The starting design was an antibody Fv directed at a heavy-metal-associated domain-containing protein from Bacillales. It had no well-defined seat on the target, as the modelling could not place it with confidence.

Target sequence: MHTERISVTGMKDENDAKKVSKTLHNVWGIQQAEVSLQKGEALVSYDEKAASLVDFQQAIRDLGYEVAFAHDPFHADMK

Starting design: VH: QVQLQQPGAELVKPGASVKLSCKASGYTFTDYDINWVKQRPGQGLEWIGNIYTSLGNTNYNERFKSKATLTVDTSSSTAYMQLSSLTSDDSAVYYCARENYFRPIIDYWGQGTLVTVSA VL: EIVMTQAAPSVPVTPGESVSISCRSSKSHTSPYMINNLYWFLQRPGQSPQLLIYRVSIRDSGVPDRFSGSGSGTAFTLRISRVEAEDVGVYYCLQDFGEPMTFGAGTKLELK

Predicted complex (target, then binder):
């Protein structure tokens, strides 16, 4: 069981947050998802044998929002 | 037992408005969102929109944005849909249906309200 | 908007036969990581719709196992084994993987 934080850009109101939440609950392997409009982020708890973080990120991108890791290895040299 | 109580029928005149009710019981009202669906006589089903009962936010099918207005009263566990500027094309049965907020599944429907718009 | 096509408006059936009802979407849900939010509802004469199947293949509580759903991409099927008299009515598919949600036009199951 993994829990990951995803930065989500483009949520403007609670309707956006609900759409992101609904989409995350429809990814294979999801256990729990919480979306914060105020923080611009989603927390996902999932079965790592059934899904990876990329699956949740892509689901959000397919809605038309932008996402990033809370920890992005391509930018890790910034510290 | 879950119930979504709707009035059986409304007879209205063209050009008027009507406000349809959907009273929930047997479950925690704010754990479910309410969807509204139109069914014209002898025809299929058309999604109108939904309302997030905990927040009051709405999503509308574009075809119904100027026709329907969705509201809730959480203190009475009742959802409402107002239909404006009624025409004969609005004559239909209108259903409310609940959708689980945490596991998005539409699992229970009201009995429907038959709206008849007569000249 | 996604159009859901149920090509057969009615299907006559004898009790005890098996039948399949088809539903096709105009747009594929191509994400292999996503559950398809595809429903089947039964509307009996004079009644409201009743949930049978959600997420393509999961039966709602209390639905007999002679009802089964399958499909992927754009093509979905409801199969009813050993049809009974209580199964008569109109079967609708509903997609909730694109906005707005859309129903098929319905397929009426009739006893011969």
């Amino acid at each position: 069981m993994h829990t990951e934080r995803i930065s989500v850009t483009g949520m403007k109101d609670e309707n956006d947050a609900k759409k992101v939440s609904k989409t995350l609950h429809n990814v294979w392997g999801i256990q729990q998802a919480e979306v914060s409009l105020q923080k611009g982020e989603a927390l996902v708890s999932y079965d790592e044998k059934a899904a990876s973080l990329v699956d949740f990120q892509q689901a959000i991108r397919d809605l038309g929002y932008e996402v990033a890791f809370a920890h992005d290895p391509f930018h890790a040299d910034m510290k | 037992q879950v119930q979504l109580q709707q009035p059986g029928a409304e007879l209205v005149k063209p050009g008027a408005s009507v406000k349809l009710s959907c009273k929930a019981s047997g479950y925690t009202f704010t754990d479910y969102d309410i969807n509204w669906v139109k069914q014209r006589p002898g025809q299929g089903l058309e999604w109108i929109g939904n309302i997030y009962t905990s927040l009051g936010n709405t999503n509308y099918n574009e075809r119904f944005k100027s026709k329907a207005t969705l509201t809730v009263d959480t203190s009475s566990s009742t959802a409402y849909m107002q239909l404006s500027s009624l025409t004969s094309d609005d004559s239909a049965v209108y259903y409310c249906a609940r959708e689980n907020y945490f596991r998005p599944i539409i699992d229970y429907w009201g009995q429907g309200t038959l709206v008849t718009v007569s000249a | 908007e996604i159009v859901m096509t149920q090509a057969a408006p009615s299907v006559p059936v004898t009790p005890g036969e098996s039948v399949s009802i088809s539903c096709r979407s105009s747009k594929s849900h191509t994400s292999p990581y996503m559950i398809n939010n595809l429903y089947w509802f039964l509307q009996r004469p004079g009644q409201s719709p009743q949930l049978l199947i959600y997420r393509v293949s999961i039966r709602d509580s209390g639905v007999p196992d002679r009802f089964s759903g399958s499909g992927s991409g754009t093509a979905f099927t409801l199969r009813i084994s050993r049809v009974e008299a209580e199964d008569v009515g109109v079967y609708y598919c509903l997609q909730d993987f694109g906005e707005p949600m859309t129903f098929g036009a319905g397929t009426k199951l009739e006893l011969k």

All structures and changes in binding described here were computed, and none was measured in the lab. Heavy-chain residues carry the prefix H:, light-chain residues carry L:, and target residues have no prefix. Numbering runs sequentially along each chain rather than following an antibody scheme. Each design was built on the baseline, the best design up to that point, and compared with it.

## Design 1: H:F102W/L:N36R

H:F102W enlarged an aromatic side chain in CDR-H3, and L:N36R put a long, positively charged one into CDR-L1. Neither original residue had a known partner on the target.

Predicted binding was weaker. The Fv still had no settled position, so there were no reliable contacts to explain the loss. The starting design remained the baseline.

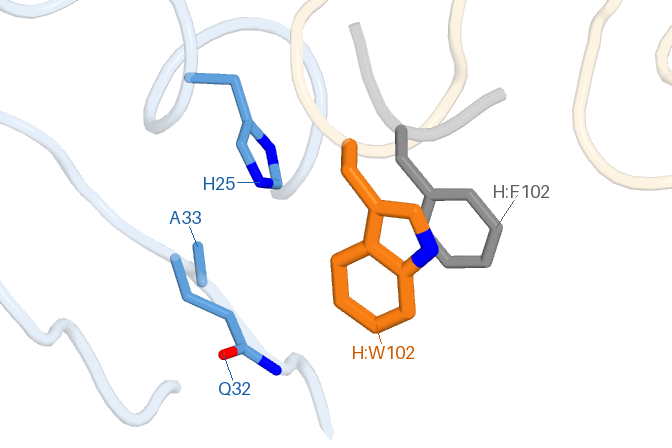
H:F102W is shown near target H25, Q32 and A33, with the old side chain in gray, the new one in orange and target residues in blue. Dashes in these pictures mark polar contacts in a single prediction; the text counts only contacts that most of the models share.

## Design 2: H:N57T/H:Y101S/H:R103S/L:G98V

H:N57T changed a polar residue in CDR-H2, H:Y101S and H:R103S trimmed two large side chains from CDR-H3, and L:G98V replaced a glycine in CDR-L3. None of the old residues had contacts that could be assigned.

The result was a predicted gain, and the Fv now took up a definite position. H:T57 lay against N15, on a target helix, and hydrogen-bonded to it. H:S101 only grazed K18, while H:S103 and L:V98 had no consistent partner. A less bulky CDR-H3 may have let the Fv approach the helix, although no single mutation could be credited. All four entered the baseline.

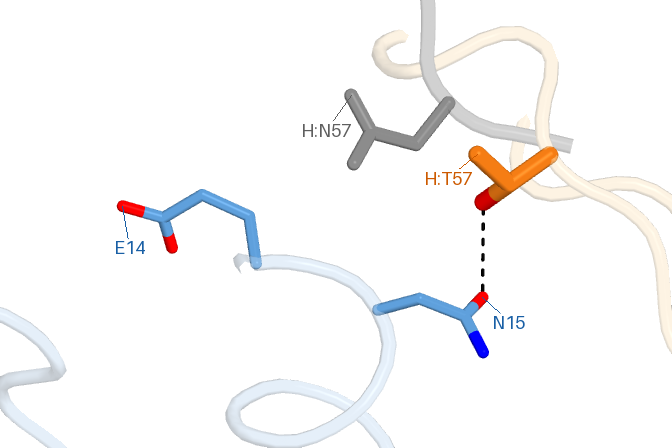
H:N57T is shown with target E14 and N15.

## Design 3: H:F102W

H:F102W was now made alone. In the baseline, this CDR-H3 phenylalanine just brushed H25.

The design was predicted to bind worse. The tryptophan rested against K18 and S21, its backbone hydrogen-bonded to H25, and H:S54 gained a hydrogen bond to K18. However, the hydrogen bonds from H:T57 to N15 and from H:N59 to K19 disappeared. The larger ring probably shifted the heavy chain along the helix, improving local contact at the expense of CDR-H2. The phenylalanine was kept.

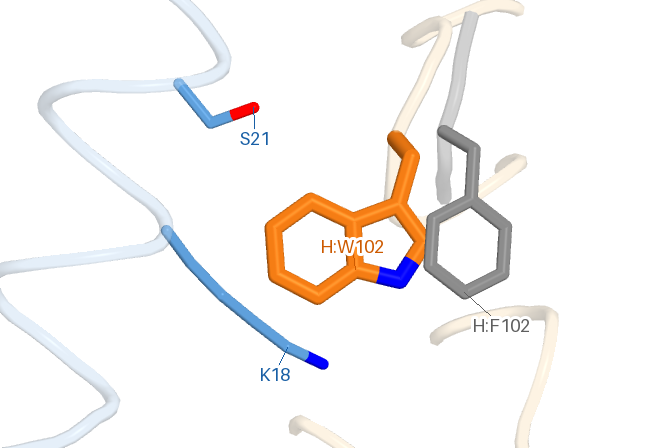
H:F102W is shown with target K18 and S21.

## Design 4: H:L55N/H:T57N/H:S101M/L:N36Q

In CDR-H2, H:L55N made polar a leucine that lay against E14 and K18, and H:T57N removed the threonine bonded to N15. H:S101M and L:N36Q lengthened residues that lightly touched K18 and N26, respectively.

Predicted affinity was lower, and the Fv could no longer be placed reliably. Changing two CDR-H2 contact residues at once may have loosened its hold on the start of the helix, but the longer side chains elsewhere could also have contributed. The baseline stayed at design 2.

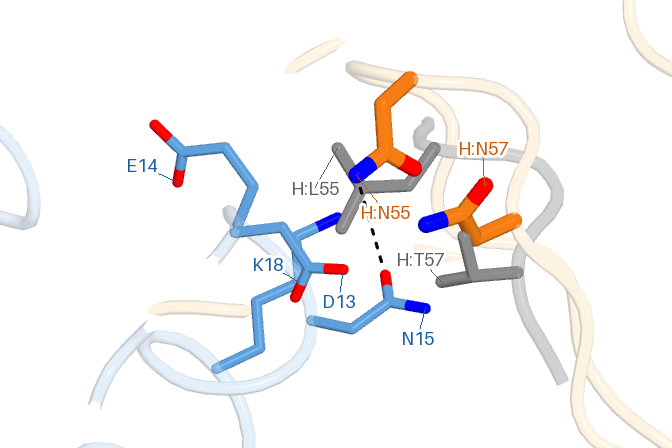
H:L55N and H:T57N are shown with target D13, E14, N15 and K18.

## Design 5: H:T57G/L:S31R

H:T57G removed the side chain that hydrogen-bonded to N15. L:S31R placed a positive charge in CDR-L1, where the serine had made glancing contact with D62.

Predicted binding was essentially unchanged. The glycine hardly reached N15, while the arginine formed a salt bridge with D62. New contacts also appeared between H:Y52 and K19, H:P104 and N26, and L:M34 and V27. Gains and losses may have cancelled, or neither position may have mattered much. Neither mutation was carried forward.

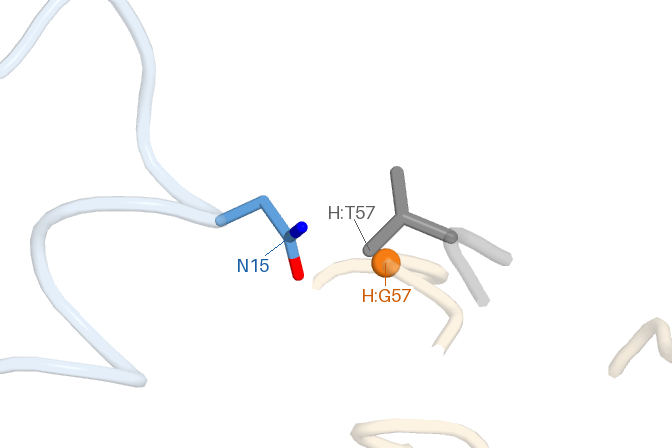
H:T57G is shown with target N15.

## Design 6: L:Y33L

L:Y33L replaced a well-connected CDR-L1 tyrosine with a smaller, nonpolar side chain. The tyrosine had lain across V27, D55, Q58 and A59 and hydrogen-bonded to D62.

The mutation was predicted to stabilize the complex. The leucine sat against W28, in the loop after the target helix, and the two residues formed a backbone-to-backbone hydrogen bond. Across the interface, H:D33 and H:E99 closed in on K18 and H:L55 reached D13, although H:N59 lost its bond to K19.

The tyrosine, for all its contacts, may have held CDR-L1 away from the W28 loop. Leucine apparently allowed the main chains to pair while still offering a hydrophobic surface to the indole ring. This design became the baseline.

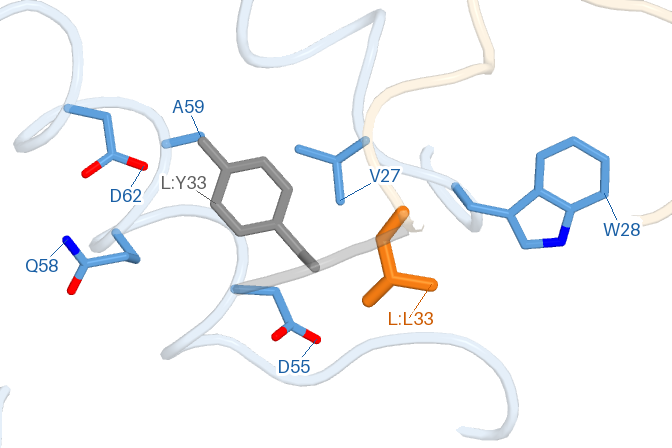
L:Y33L is shown with target V27, W28, D55, Q58, A59 and D62.

## Design 7: H:N100D/L:I35L

H:N100D added a negative charge at a CDR-H3 position that skimmed K18. L:I35L reshaped a CDR-L1 residue whose side chain touched W28 and whose backbone paired with that of N26.

Predicted affinity was higher. L:L35 kept the backbone bond, and L:F97 came into contact with N26. Yet the side chains at L:33 and L:35 both left W28, L:M34 left T23, and H:D100 still only skimmed K18. The aspartate's charge may have suited the lysine-rich helix, but the contacts did not clearly account for the gain. Both mutations were kept.

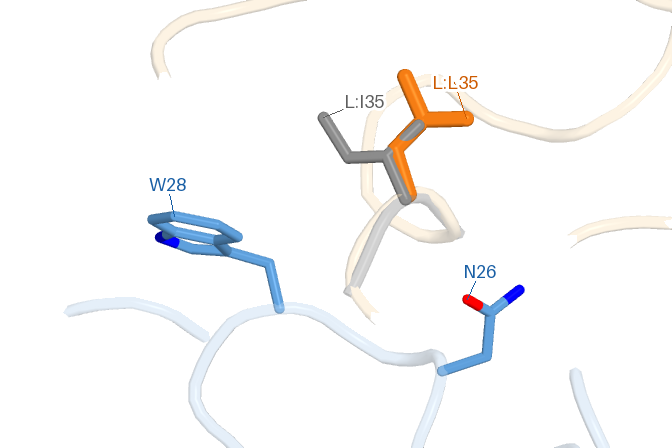
L:I35L is shown with target N26 and W28.

## Design 8: H:L55D/H:P104G/L:N36R

H:L55D put an acid in place of the leucine touching D13. H:P104G removed a CDR-H3 proline that nestled against K18, S21 and K22. L:N36R replaced an asparagine that by now hydrogen-bonded to the backbone of H25, bonded to N26 through its own backbone, and lay against N26 and W28.

The predicted loss was large, and no dependable binding position remained. Each mutation had a plausible cost: like charges near D13, a more flexible CDR-H3 with less contact surface, and an arginine too long for the asparagine's close hydrogen bonding. Their effects could not be separated, and design 7 remained the baseline.

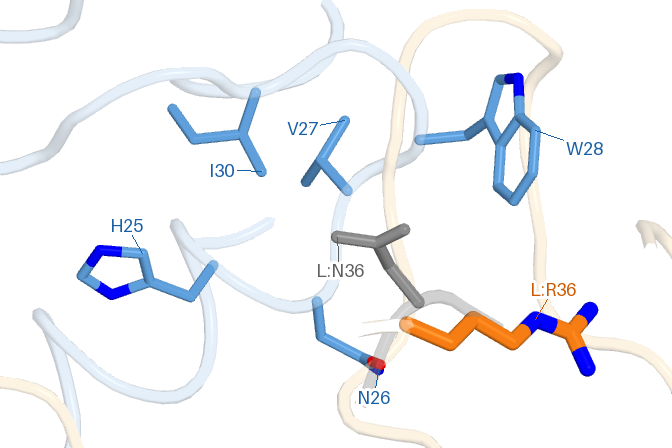
L:N36R is shown with target H25, N26, V27, W28 and I30, with the variant laid onto the earlier design's pose.

## Design 9: H:L55D/H:P104G/L:L33Y

H:L55D and H:P104G again removed the leucine at D13 and the proline against the helix. This time they came with L:L33Y, which restored tyrosine at the position paired with the W28 backbone.

Predicted binding was much weaker. The tyrosine returned to the patch around D55 and D62, and the backbone bond to W28 was lost. H:D55 hydrogen-bonded to N15, but H:G104 scarcely reached K22. H:D33 and H:E99 lost their packing against K18, and the H:E99 salt bridge to it broke.

New contacts from H:S101 to K18, H:F102 to K22 and L:S31 to D62 did not compensate. The design appeared to undo the arrangement reached in design 6, probably with an added cost from the heavy-chain mutations. It was set aside.

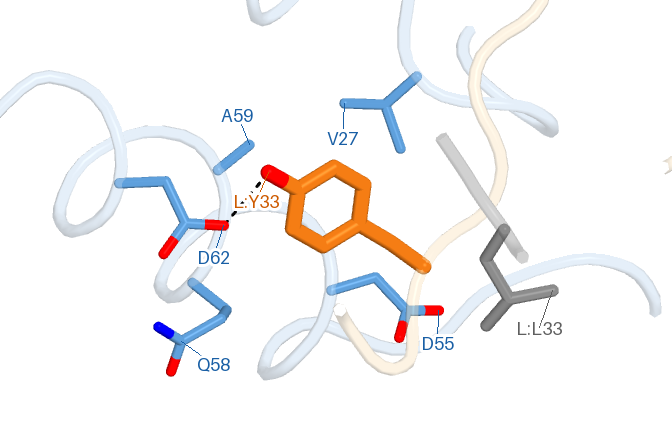
L:L33Y is shown with target V27, D55, Q58, A59 and D62, with the old binder laid onto the new pose.

## Design 10: H:S54K/H:F102V/L:N36S/L:D96T

H:S54K added a positive charge at a position that grazed E14, and H:F102V shrank a residue whose backbone hydrogen-bonded to S21. L:N36S shortened the asparagine engaged with H25, N26 and W28. L:D96T neutralized a CDR-L3 aspartate that formed a salt bridge with K22.

Together they were predicted to destabilize the complex severely, leaving its geometry uncertain. Losing the K22 salt bridge along with the asparagine's side-chain contacts was a likely cause, though no mutation was isolated. The baseline was unchanged.

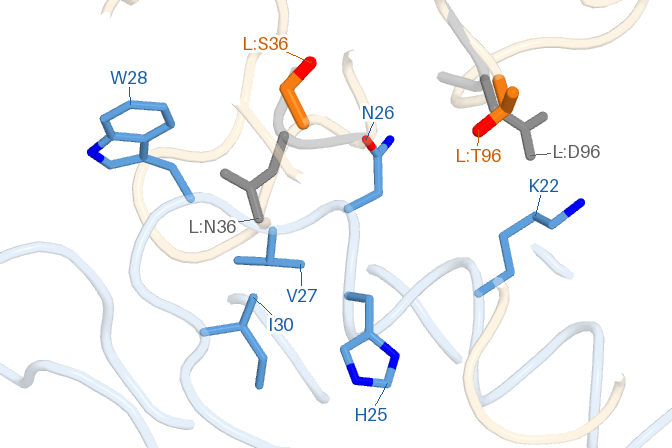
L:N36S and L:D96T are shown with target K22, H25, N26, V27, W28 and I30, with the variant laid onto the earlier design's pose.

## Design 11: H:Y52S/L:M34L/L:L35Y

H:Y52S removed a CDR-H2 ring that lay against N15 and K18. L:M34L changed a residue touching N26, V27 and A59, and L:L35Y introduced an aromatic side chain where the only contact had been a backbone bond to N26.

This design was predicted to bind better. L:Y35 settled against W28, and L:L33 regained W28 and also reached D55. L:L34 held on to N26 and V27 but not A59, and both mutated light-chain positions kept their backbone bonds to N26. H:S52 had no lasting contact.

Fuller coverage of the tryptophan, with the backbone bonds intact, was a plausible source of the gain, although the three mutations were not tested separately. All were carried forward.

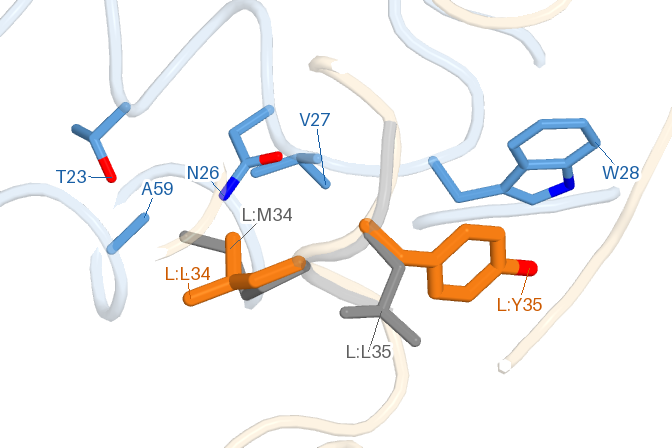
L:M34L and L:L35Y are shown with target T23, N26, V27, W28 and A59.

## Design 12: H:D100S/H:S101D/H:P104A/L:V56N

H:D100S/H:S101D moved a negative charge one place along CDR-H3, from a position without steady contacts to one that brushed K18. H:P104A replaced the proline against K18, S21 and K22, and L:V56N made polar a CDR-L2 valine touching W28.

Predicted affinity fell sharply, even though H:D101 formed a salt bridge with K18. H:A104 retained only K22, and L:N56 stayed against W28, where an amide was probably a poorer match than valine. The extra salt bridge seemingly could not offset reduced packing and a less rigid loop. Design 11 remained the baseline.

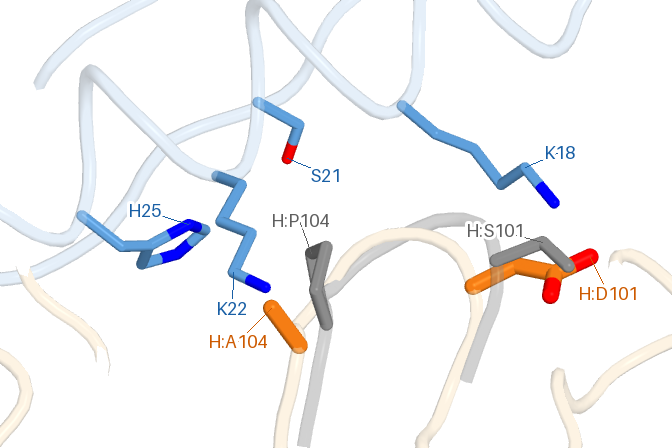
H:P104A and H:S101D are shown with target K18, S21, K22 and H25.

## Design 13: H:D100Y/L:D96Y

H:D100Y and L:D96Y each exchanged an aspartate for tyrosine. H:D100 had no regular partner, whereas L:D96 lay against K22 and formed a salt bridge with it.

A large predicted loss followed. H:Y100 found no partner either, and L:Y96 only grazed K22 and N26. The heavy chain rearranged: H:D33 formed a salt bridge with K22, H:S52 hydrogen-bonded to K18, H:L55 moved from D13 to E14, and H:D33 and H:E99 no longer packed against K18. Replacing two acids with bulky rings probably spoiled both the charge match and the fit at these lysines. Neither mutation was kept.

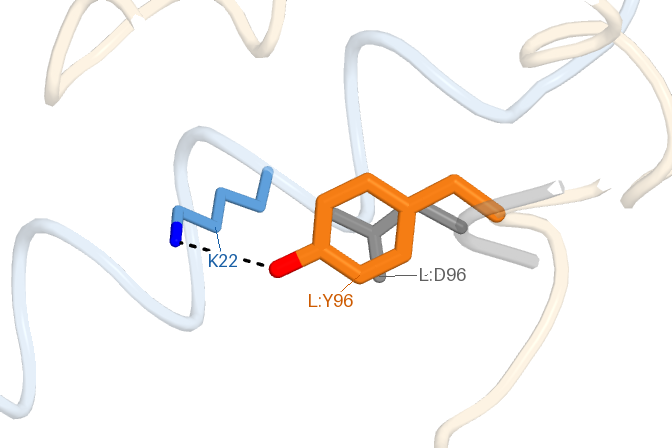
L:D96Y is shown with target K22.

## Design 14: H:D33S

H:D33S removed the charge from a CDR-H1 residue that lay against K18 and formed a salt bridge with it.

Predicted binding stayed about the same. The serine hydrogen-bonded to K18, suggesting that a small polar partner was sufficient here, perhaps because H:E99 already supplied a countercharge. The baseline kept its aspartate.

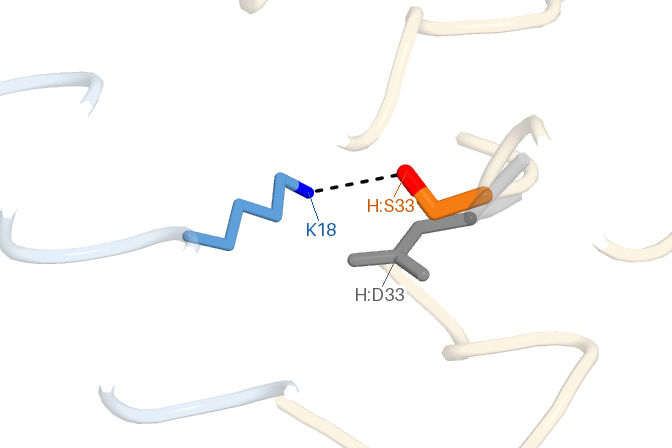
H:D33S is shown with target K18.

## Design 15: L:N37Y/L:F97Y

L:N37Y enlarged a CDR-L1 asparagine that hydrogen-bonded to the backbone of K22, touched N26, and bonded to N26 through its own backbone. L:F97Y added a hydroxyl to a CDR-L3 residue whose backbone also bonded to N26.

The pair was predicted to bind far worse, and the Fv lost its defined position. A tyrosine at L:37 probably could not fit the space or reproduce the asparagine's bond to the helix backbone. That was the more drastic substitution, but a cost from L:F97Y could not be excluded. Both were discarded.

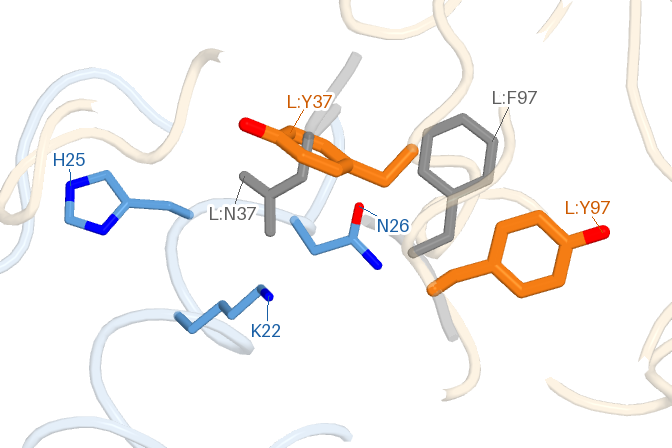
L:N37Y and L:F97Y are shown with target K22, H25 and N26.

## The final design and what the target favored

Design 11 was the best overall, with a confidently modelled interface and far stronger predicted binding than the start. It differed from the start by H:Y52S/H:N57T/H:N100D/H:Y101S/H:R103S and L:Y33L/L:M34L/L:I35Y/L:G98V.

Final design: VH: QVQLQQPGAELVKPGASVKLSCKASGYTFTDYDINWVKQRPGQGLEWIGNISTSLGTTNYNERFKSKATLTVDTSSSTAYMQLSSLTSDDSAVYYCAREDSFSPIIDYWGQGTLVTVSA VL: EIVMTQAAPSVPVTPGESVSISCRSSKSHTSPLLYNNLYWFLQRPGQSPQLLIYRVSIRDSGVPDRFSGSGSGTAFTLRISRVEAEDVGVYYCLQDFVEPMTFGAGTKLELK

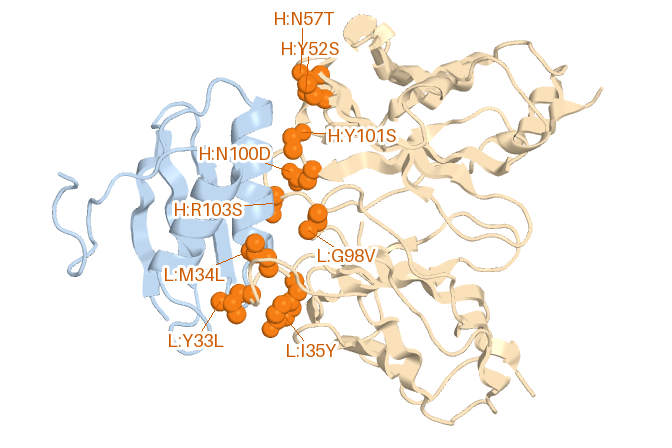
The whole final complex is shown with the target in pale blue, the binder in pale orange and the side chains that differ from the start as orange spheres.

The predictions favored a binder that followed the helix from N15 to N26 and continued onto the V27–W28 loop. CDR-L1 carried much of this interface, with L:33 to L:37 running close enough to hydrogen-bond through the main chain, chiefly to N26. Leucine was preferred to tyrosine at L:33, while L:L34, L:Y35 and L:V56 gave V27 and W28 nonpolar or aromatic cover. Asparagines at L:36 and L:37 suited the target's backbone at H25 and K22, with the L:F97 backbone and L:R55 completing the contacts around N26 and H25.

Along the helix, the favored partners for K18 and K22 were acids at H:99 and L:96, with either aspartate or serine at H:33. Proline at H:104 fitted against the helix face, phenylalanine did better than tryptophan at H:102, and leucine at H:55 covered D13 and N15.

The predictions argued against a bulky ring at L:33 or a larger one at H:102, each tested alone. Every design that replaced H:L55, H:P104, L:N36, L:N37 or L:D96 also had weaker predicted binding, although those mutations always came with others. Extra contacts were a poor guide on their own, and the favored designs were those that kept CDR-L1 close to N26 and W28 without disturbing the hold on the two lysines.